# Side chains at the interface of a minibinder and a CDI immunity protein

The starting design is a 78-residue minibinder that rests two helices and the loop between them against its target, a CDI immunity protein domain-containing protein from Eubacteriales.

Starting design: GKEEAMRKILEWALYQYEKYKNFTEADMENLSSKVKKILKKIGASEEEFIEFIEKQEMSESLRDLYFKLRYNLLYKNN

Target: MRVRIKYSGKYVSEYSPMINYFNRLNDKDFKEAITLFSKDCGFGIDYYSCSFASNWHPLEDGYFESGVQFVDSSGGNERKVIVDYATFYKFLKMACDDYLEDHPEEQNKVEEALKTIRDRYNI

Structure prediction before any mutation:
Amino acid sequence: MRVRIKYSGKYVSEYSPMINYFNRLNDKDFKEAITLFSKDCGFGIDYYSCSFASNWHPLEDGYFESGVQFVDSSGGNERKVIVDYATFYKFLKMACDDYLEDHPEEQNKVEEALKTIRDRYNI
Amino acid sequence: GKEEAMRKILEWALYQYEKYKNFTEADMENLSSKVKKILKKIGASEEEFIEFIEKQEMSESLRDLYFKLRYNLLYKNN
């Protein structure tokens, strides 16, 4: 499995559910995730999920008003973090840059999805 | 009130429905389950919600969603 985001001492440990999410997606699932993120849709696989605040109705259990939630259940306990949209985009861009090293022909499609996400959240 | 709450549920549900190119049967089951739980929290029945939707001006997307919600909420498990 490819490490898309290299952990460093400058990242807070509470971001690990988001970092693990991006690092666990194979190229097929990563491409699907980017497509879904551009449509304001979450994507989950195995023990890892990503969802946007817009995916939740205010009366649902687990509702959060703003941001992006990552859940990592791989360690037998659920760990989760909610990050603001700018933080989400920062790590998404890092993961996309790594993906594009092996898929340069997809650069236009990935950049279009990234622009859609930036425009949605005024980044 | 209850009518405004149902309007917000419908707006939210339609937003979820319109985001997917291919809204699968499993996606629809998940959405319907969420709608059912939310309706219980506001004290509205599935029948009341479907009647509420029937009174709205329906775009093509809302009409598609309406038939799928009506089936999943009122008929699928009966």
């Amino acid at each position: 499995m490819r490490v898309r985001i290299k952990y460093s001492g400058k990242y807070v440990s509470e971001y690990s559910p988001m970092i693990n999410y991006f690092n666990r997606l194979n190229d097929k699932d990563f491409k699907e995730a980017i497509t879904l993120f551009s449509k304001d849709c979450g994507f989950g696989i195995d023990y890892y999920s990503c969802s946007f605040a817009s995916n939740w109705h205010p009366l649902e259990d687990g509702y959060f008003e703003s941001g992006v939630q990552f859940v990592d259940s791989s360690g037998g306990n659920e760990r989760k973090v909610i990050v603001d949209y700018a933080t989400f985009y920062k790590f998404l861009k890092m993961a996309c840059d790594d993906y594009l090293e092996d898929h340069p022909e997809e650069q236009n499609k990935v950049e279009e999805a990234l622009k859609t996400i930036r425009d949605r959240y005024n980044i | 009130g209850k009518e405004e709450a149902m309007r917000k549920i419908l707006e939210w549900a339609l937003y979820q429905y319109e985001k997917y190119k291919n809204f699968t049967e499993a996606d629809m089951e998940n959405l319907s389950s969420k709608v059912k739980k939310i309706l219980k929290k506001i004290g509205a029945s599935e029948e009341e919600f479907i009647e509420f939707i029937e009174k709205q001006e329906m775009s093509e997307s809302l009409r598609d969603l309406y038939f799928k919600l009506r089936y999943n909420l009122l008929y699928k498990n009966n």

From the binder's first helix, W12 lies against target W56 and H57, Y15 hydrogen-bonds to target D40, and Q16 and K19 hydrogen-bond to the target backbone at S54 and D40, respectively. Binder Y20, in the loop, leans on target C41. From the second helix, I38 meets target H57, L59 and E60, while K34 and K41 form salt bridges with target E60 and D61, respectively.

Each round applies an edit to the parent sequence, the best design so far. All structures and binding effects here are computed, and confirming them would take experiments.

## Round 1: Y15->F

What happens when binder Y15, in the first helix, loses its hydroxyl?

Result: Y15->F is expected to hurt. Phenylalanine cannot make tyrosine's hydrogen bond to target D40, and the variant cannot be placed reliably on the target. The position may prefer a polar tip. Tyrosine stays.

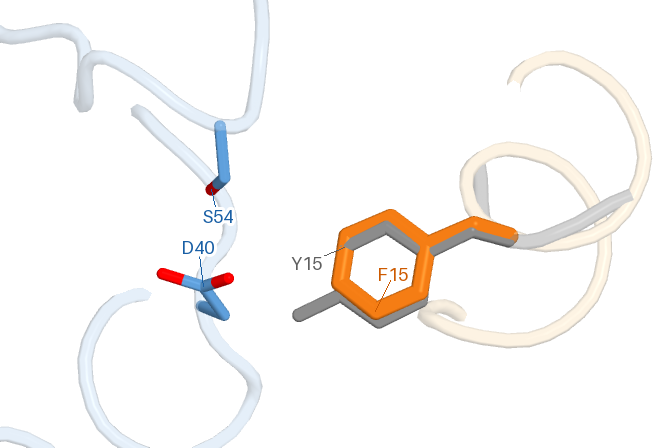
Y15->F laid onto the parent's pose, with the old side chain in gray, the new one in orange and target D40 and S54 in blue. In every panel, a dashed line is a polar contact in that particular model; only those that persist from model to model count as bonds in the text.

## Round 2: W12->L

How does leucine compare with tryptophan at binder position 12, one turn earlier?

Result: Predicted binding is weaker with W12->L, and the edit is dropped. Tryptophan spreads a broad ring against target W56 and H57. Leucine presumably matches those aromatic neighbors less well, though its own contacts are uncertain.

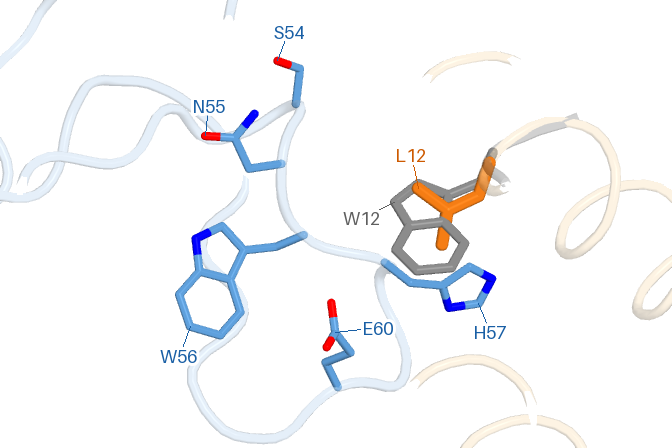
W12->L superimposed on the parent's pose, near target W56, H57 and E60.

## Round 3: I42->F

What does an aromatic ring do at binder position 42, in the second helix?

Result: I42->F is computed to be unfavorable, so isoleucine remains. It only grazes target L59, and the variant has no dependable bound structure, which leaves the loss unexplained by contacts.

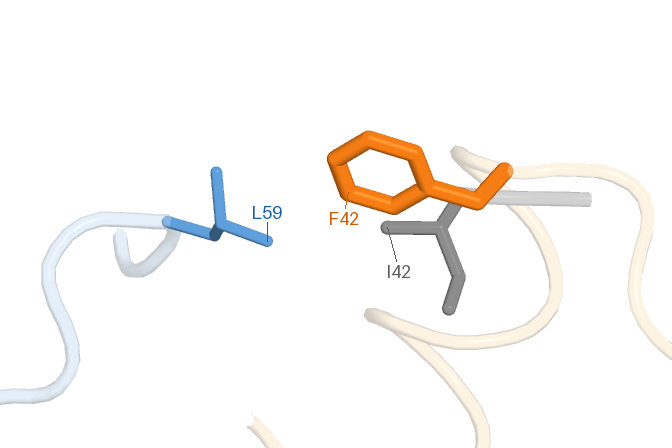
I42->F beside target L59.

## Round 4: Y20->K

What follows from exchanging the binder's loop residue Y20 for lysine?

Result: Y20->K is expected to help greatly, and it enters the parent sequence. Tyrosine rests on target C41, whereas lysine lies against both C41 and L36. Its long, flexible chain may fit this patch better while bringing positive charge toward an acidic surface. Neighboring binder K19 also gains a salt bridge with target D40, although that need not be the cause.

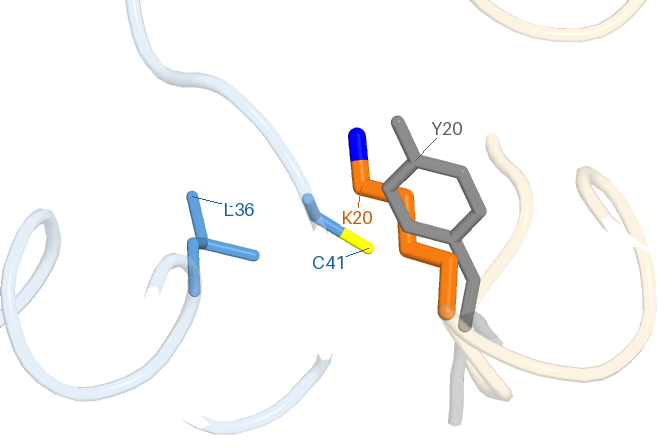
Y20->K with target L36 and C41.

## Round 5: W12->N

How does the binder respond to a small amide at position 12?

Result: The predicted effect of W12->N is strongly negative, and tryptophan is kept. No trustworthy pose emerges for the variant. Asparagine probably offers too little surface to replace the ring against target W56 and H57.

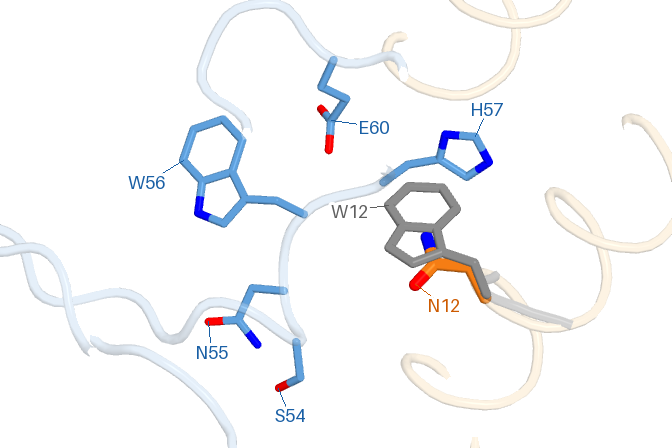
W12->N overlaid on the parent's pose, near target N55, W56 and H57.

## Round 6: K34->L

What if binder K34, in the second helix, becomes leucine?

Result: K34->L is predicted to be very harmful and is set aside. Lysine lies along target E60 and pairs with its charge. The variant's placement is uncertain, but a shorter, neutral side chain cannot form that salt bridge, a likely source of the loss.

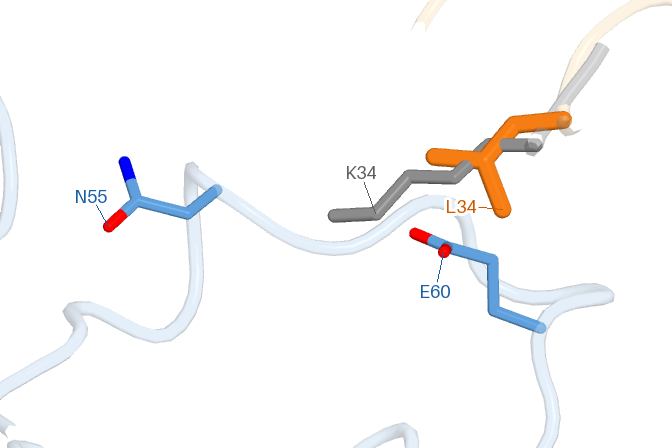
K34->L alongside target N55 and E60.

## Round 7: K34->R

How does arginine fare at the same position?

Result: Predicted binding is stronger with K34->R, which is carried forward. Arginine preserves the packing and salt bridge with target E60 and adds a hydrogen bond to the backbone of target N55. Binder W12 also gains a hydrogen bond to that backbone and contact with E60. Arginine's broad guanidinium group plausibly serves the acid and the backbone together.

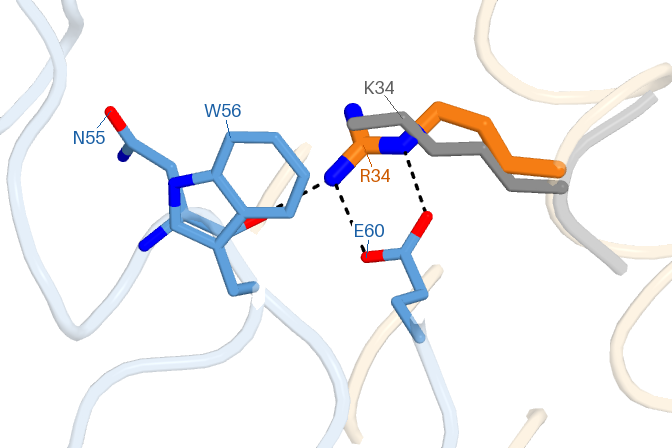
K34->R among target N55, W56 and E60.

## Round 8: W12->H

What happens with histidine in place of binder W12?

Result: W12->H is predicted to be harmless, with no clear gain, so the parent sequence stands. Histidine gives up the hydrogen bond to target N55 and contact with E60, but still lies against W56 and H57. Binder R34 now touches target W56 too. A flat, nitrogen-containing ring may preserve the packing that matters most.

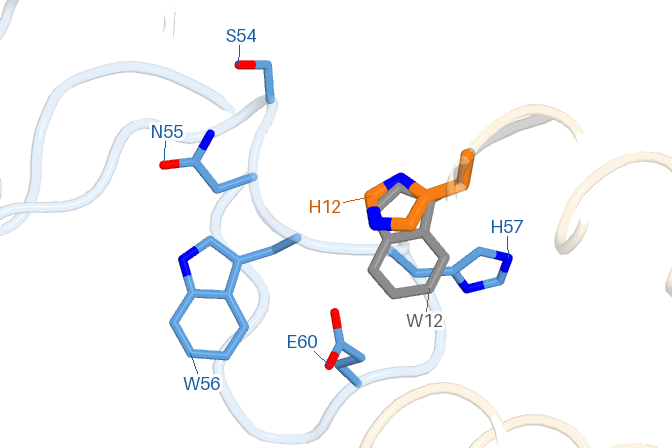
W12->H facing target N55, W56, H57 and E60.

## Round 9: R34->V

What is the effect of a short, branched side chain at binder position 34?

Result: R34->V is expected to hurt badly, and arginine stays. Valine still touches target E60 but loses the salt bridge and the hydrogen bond to target N55. Binder W12 also loses its contacts with N55 and E60, and binder Q16 no longer rests on N55. Arginine thus appears to support its neighbors as well as supply charge.

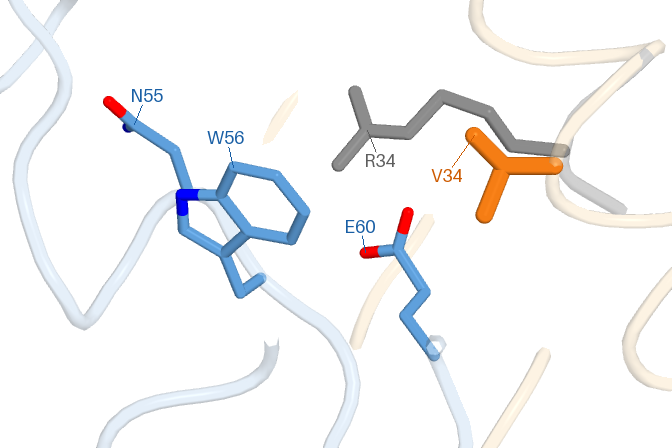
R34->V with target N55, W56 and E60.

## Round 10: W12->Y

How does tyrosine's ring compare at binder position 12?

Result: The predicted effect of W12->Y is negative, so it is discarded. Tyrosine keeps contact with target W56 and H57 but loses E60 and the N55 hydrogen bond, and binder Q16 loses its packing against N55. Histidine tolerates the same direct losses, so ring shape or the disturbance of Q16 may make the difference.

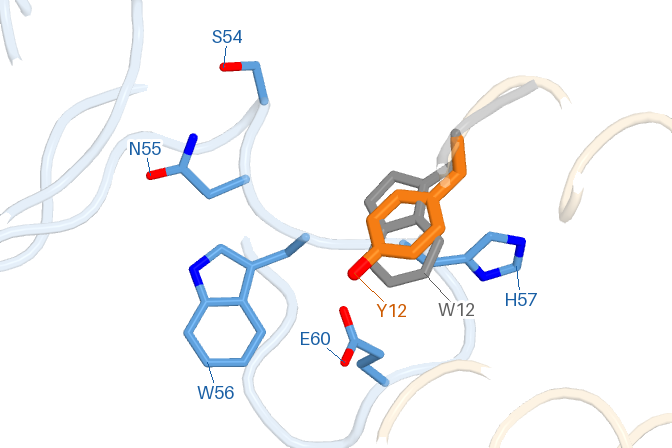
W12->Y near target N55, W56, H57 and E60.

## Round 11: K21->P

What does proline do at position 21 of the binder's loop?

Result: K21->P is computed to be favorable and joins the parent sequence. Lysine merely brushes target K39, while proline settles against both L36 and K39. Its compact ring may supply nonpolar contact, stiffen the loop and remove a positive charge from beside the target's lysine. This edit cannot separate those contributions.

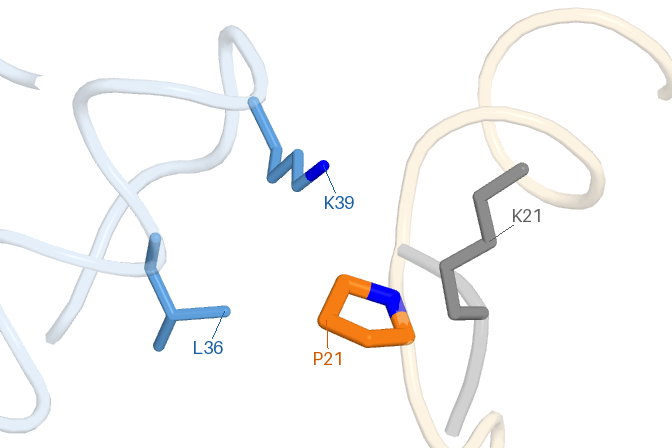
K21->P next to target L36 and K39.

## Round 12: W12->S

What follows when binder W12 becomes serine?

Result: Predicted binding is much weaker with W12->S, and the edit is rejected. Tryptophan's packing against target W56, H57 and E60 shrinks to a glancing touch on H57. Serine seems far too small to span this part of the target loop.

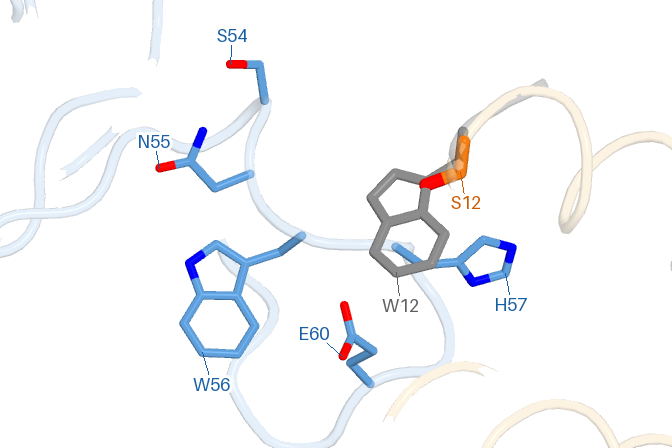
W12->S opposite target W56, H57 and E60.

## Round 13: Y15->E

How does a negative charge fare at binder position 15?

Result: Y15->E is computed to be roughly neutral, and tyrosine is retained. The hydrogen bond to target D40 disappears, and glutamate sits close to that like charge. These contacts do not explain the tolerance. Set beside phenylalanine, the outcome suggests that polarity could matter more than this particular bond.

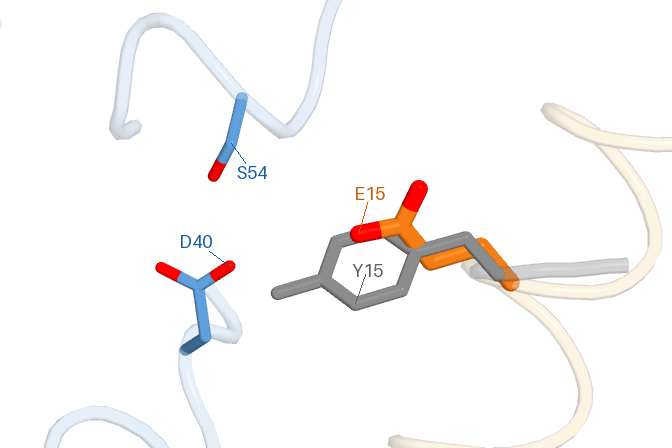
Y15->E with target D40 and S54.

## Round 14: W12->I

What if binder position 12 carries isoleucine?

Result: W12->I is computed to be highly unfavorable, so tryptophan remains. Isoleucine holds on to target H57 but loses W56 and E60. Contacts shift toward the start of the helix: binder A5 makes a backbone hydrogen bond to target H57, and binder K8 meets H57 and P58. Meanwhile binder Y15 releases target D40, and binder Q16 releases S54 and N55. A branched aliphatic group apparently cannot seat the helix as the ring does.

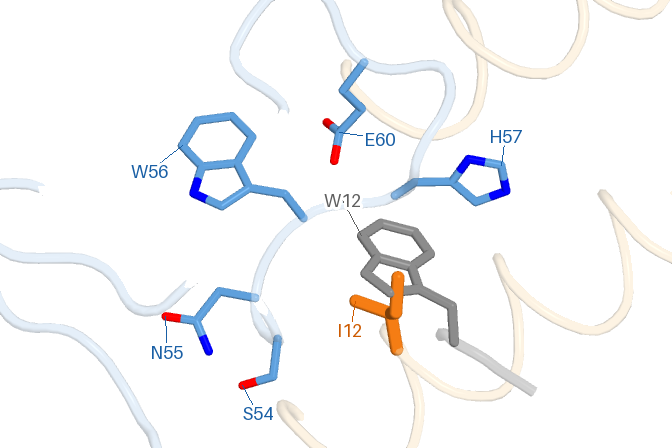
W12->I beside target S54, N55, W56, H57 and E60.

## Round 15: K19->N

What happens when binder K19, at the end of the first helix, becomes asparagine?

Result: K19->N leaves predicted binding about the same and is not adopted. Lysine forms a salt bridge with target D40, hydrogen-bonds to its backbone and to S54, and lies against D40 and C41. Asparagine only skims target K39, D40 and C41. Lysine's polar contacts may scarcely repay the cost of shedding water, which also argues against crediting its salt bridge for round 4.

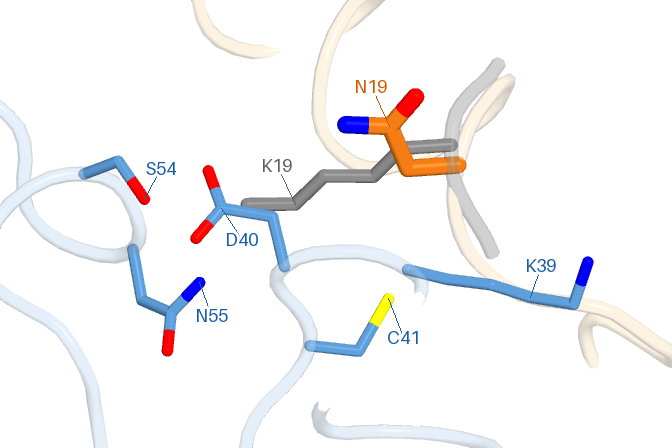
K19->N among target K39, D40, C41 and S54.

## Round 16: K8->E

What does reversing the charge do at binder position 8, early in the first helix?

Result: K8->E is expected to make little difference, and lysine stays. It makes only faint contact with target H57, and glutamate finds no lasting partner. The position seems too peripheral for its charge to matter much.

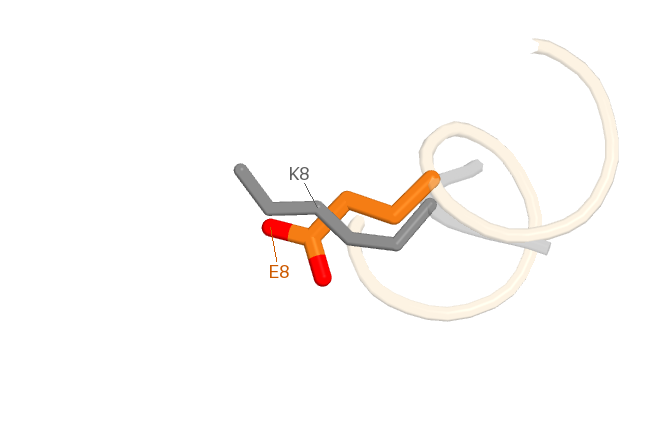
K8->E, with no target residue close enough to be drawn.

## Round 17: Y15->K

How does a positive charge fare at binder position 15?

Result: The predicted effect of Y15->K is about neutral, leaving the parent sequence unchanged. Lysine loses the hydrogen bond to target D40 and makes no persistent contact in its place. With either charge tolerated and phenylalanine disfavored, the preference appears to be for a side chain comfortable in water.

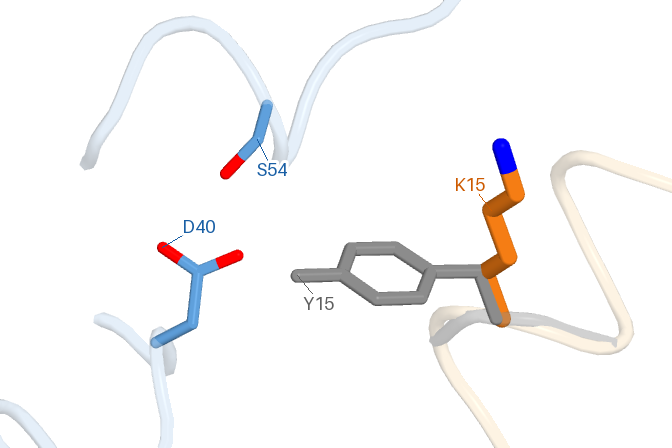
Y15->K with target D40 and S54.

## Round 18: K20->V

What follows from placing valine at position 20 of the binder's loop?

Result: K20->V is predicted to be harmful, so lysine is kept. Lysine extends over target L36 and C41, whereas valine hardly reaches C41. Since bulky tyrosine also fares worse than lysine, the site probably rewards a long, flexible chain, perhaps helped by its charge.

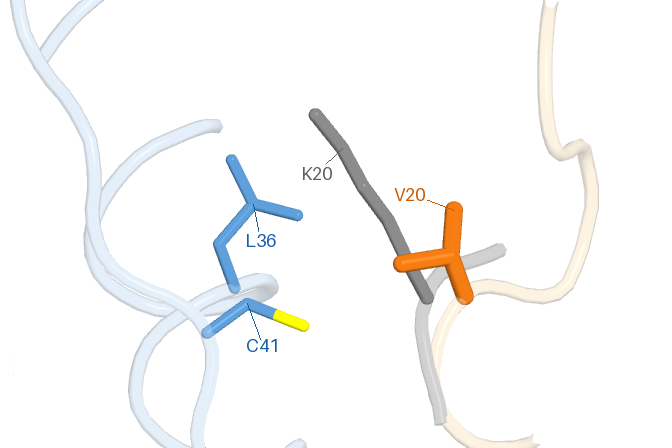
K20->V near target L36 and C41.

## The final design: Y20->K/K21->P/K34->R

The best design carries Y20->K/K21->P/K34->R. Its predicted binding is far stronger than the starting design's, and its interface is modelled with confidence.

Final sequence: GKEEAMRKILEWALYQYEKKPNFTEADMENLSSRVKKILKKIGASEEEFIEFIEKQEMSESLRDLYFKLRYNLLYKNN

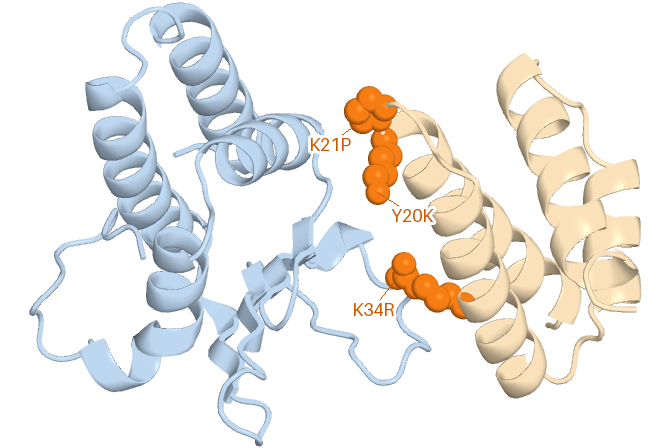
The whole final complex, with the target in pale blue, the binder in pale orange and the side chains changed by Y20->K/K21->P/K34->R as orange spheres.

## What this target wants from a binder

The predictions favor a flat, nitrogen-containing ring at binder position 12, against target W56 and H57, with tryptophan and histidine about equal. At position 34 they favor a long, positive side chain paired with target E60, preferably arginine, which also reaches the N55 backbone. In the binder's loop, they favor lysine at 20 and proline at 21 to cover target L36, K39 and C41.

Binder positions 8 and 19 tolerate the replacements tried, and 15 accepts polar side chains of either charge. Binder I9, Q16, I38 and K41 also contact the target in the model, but their preferences are untested.

The predictions argue against small or aliphatic side chains, or tyrosine, at binder position 12, against leucine or valine at 34, against tyrosine or valine at 20, and against phenylalanine at 15 or 42.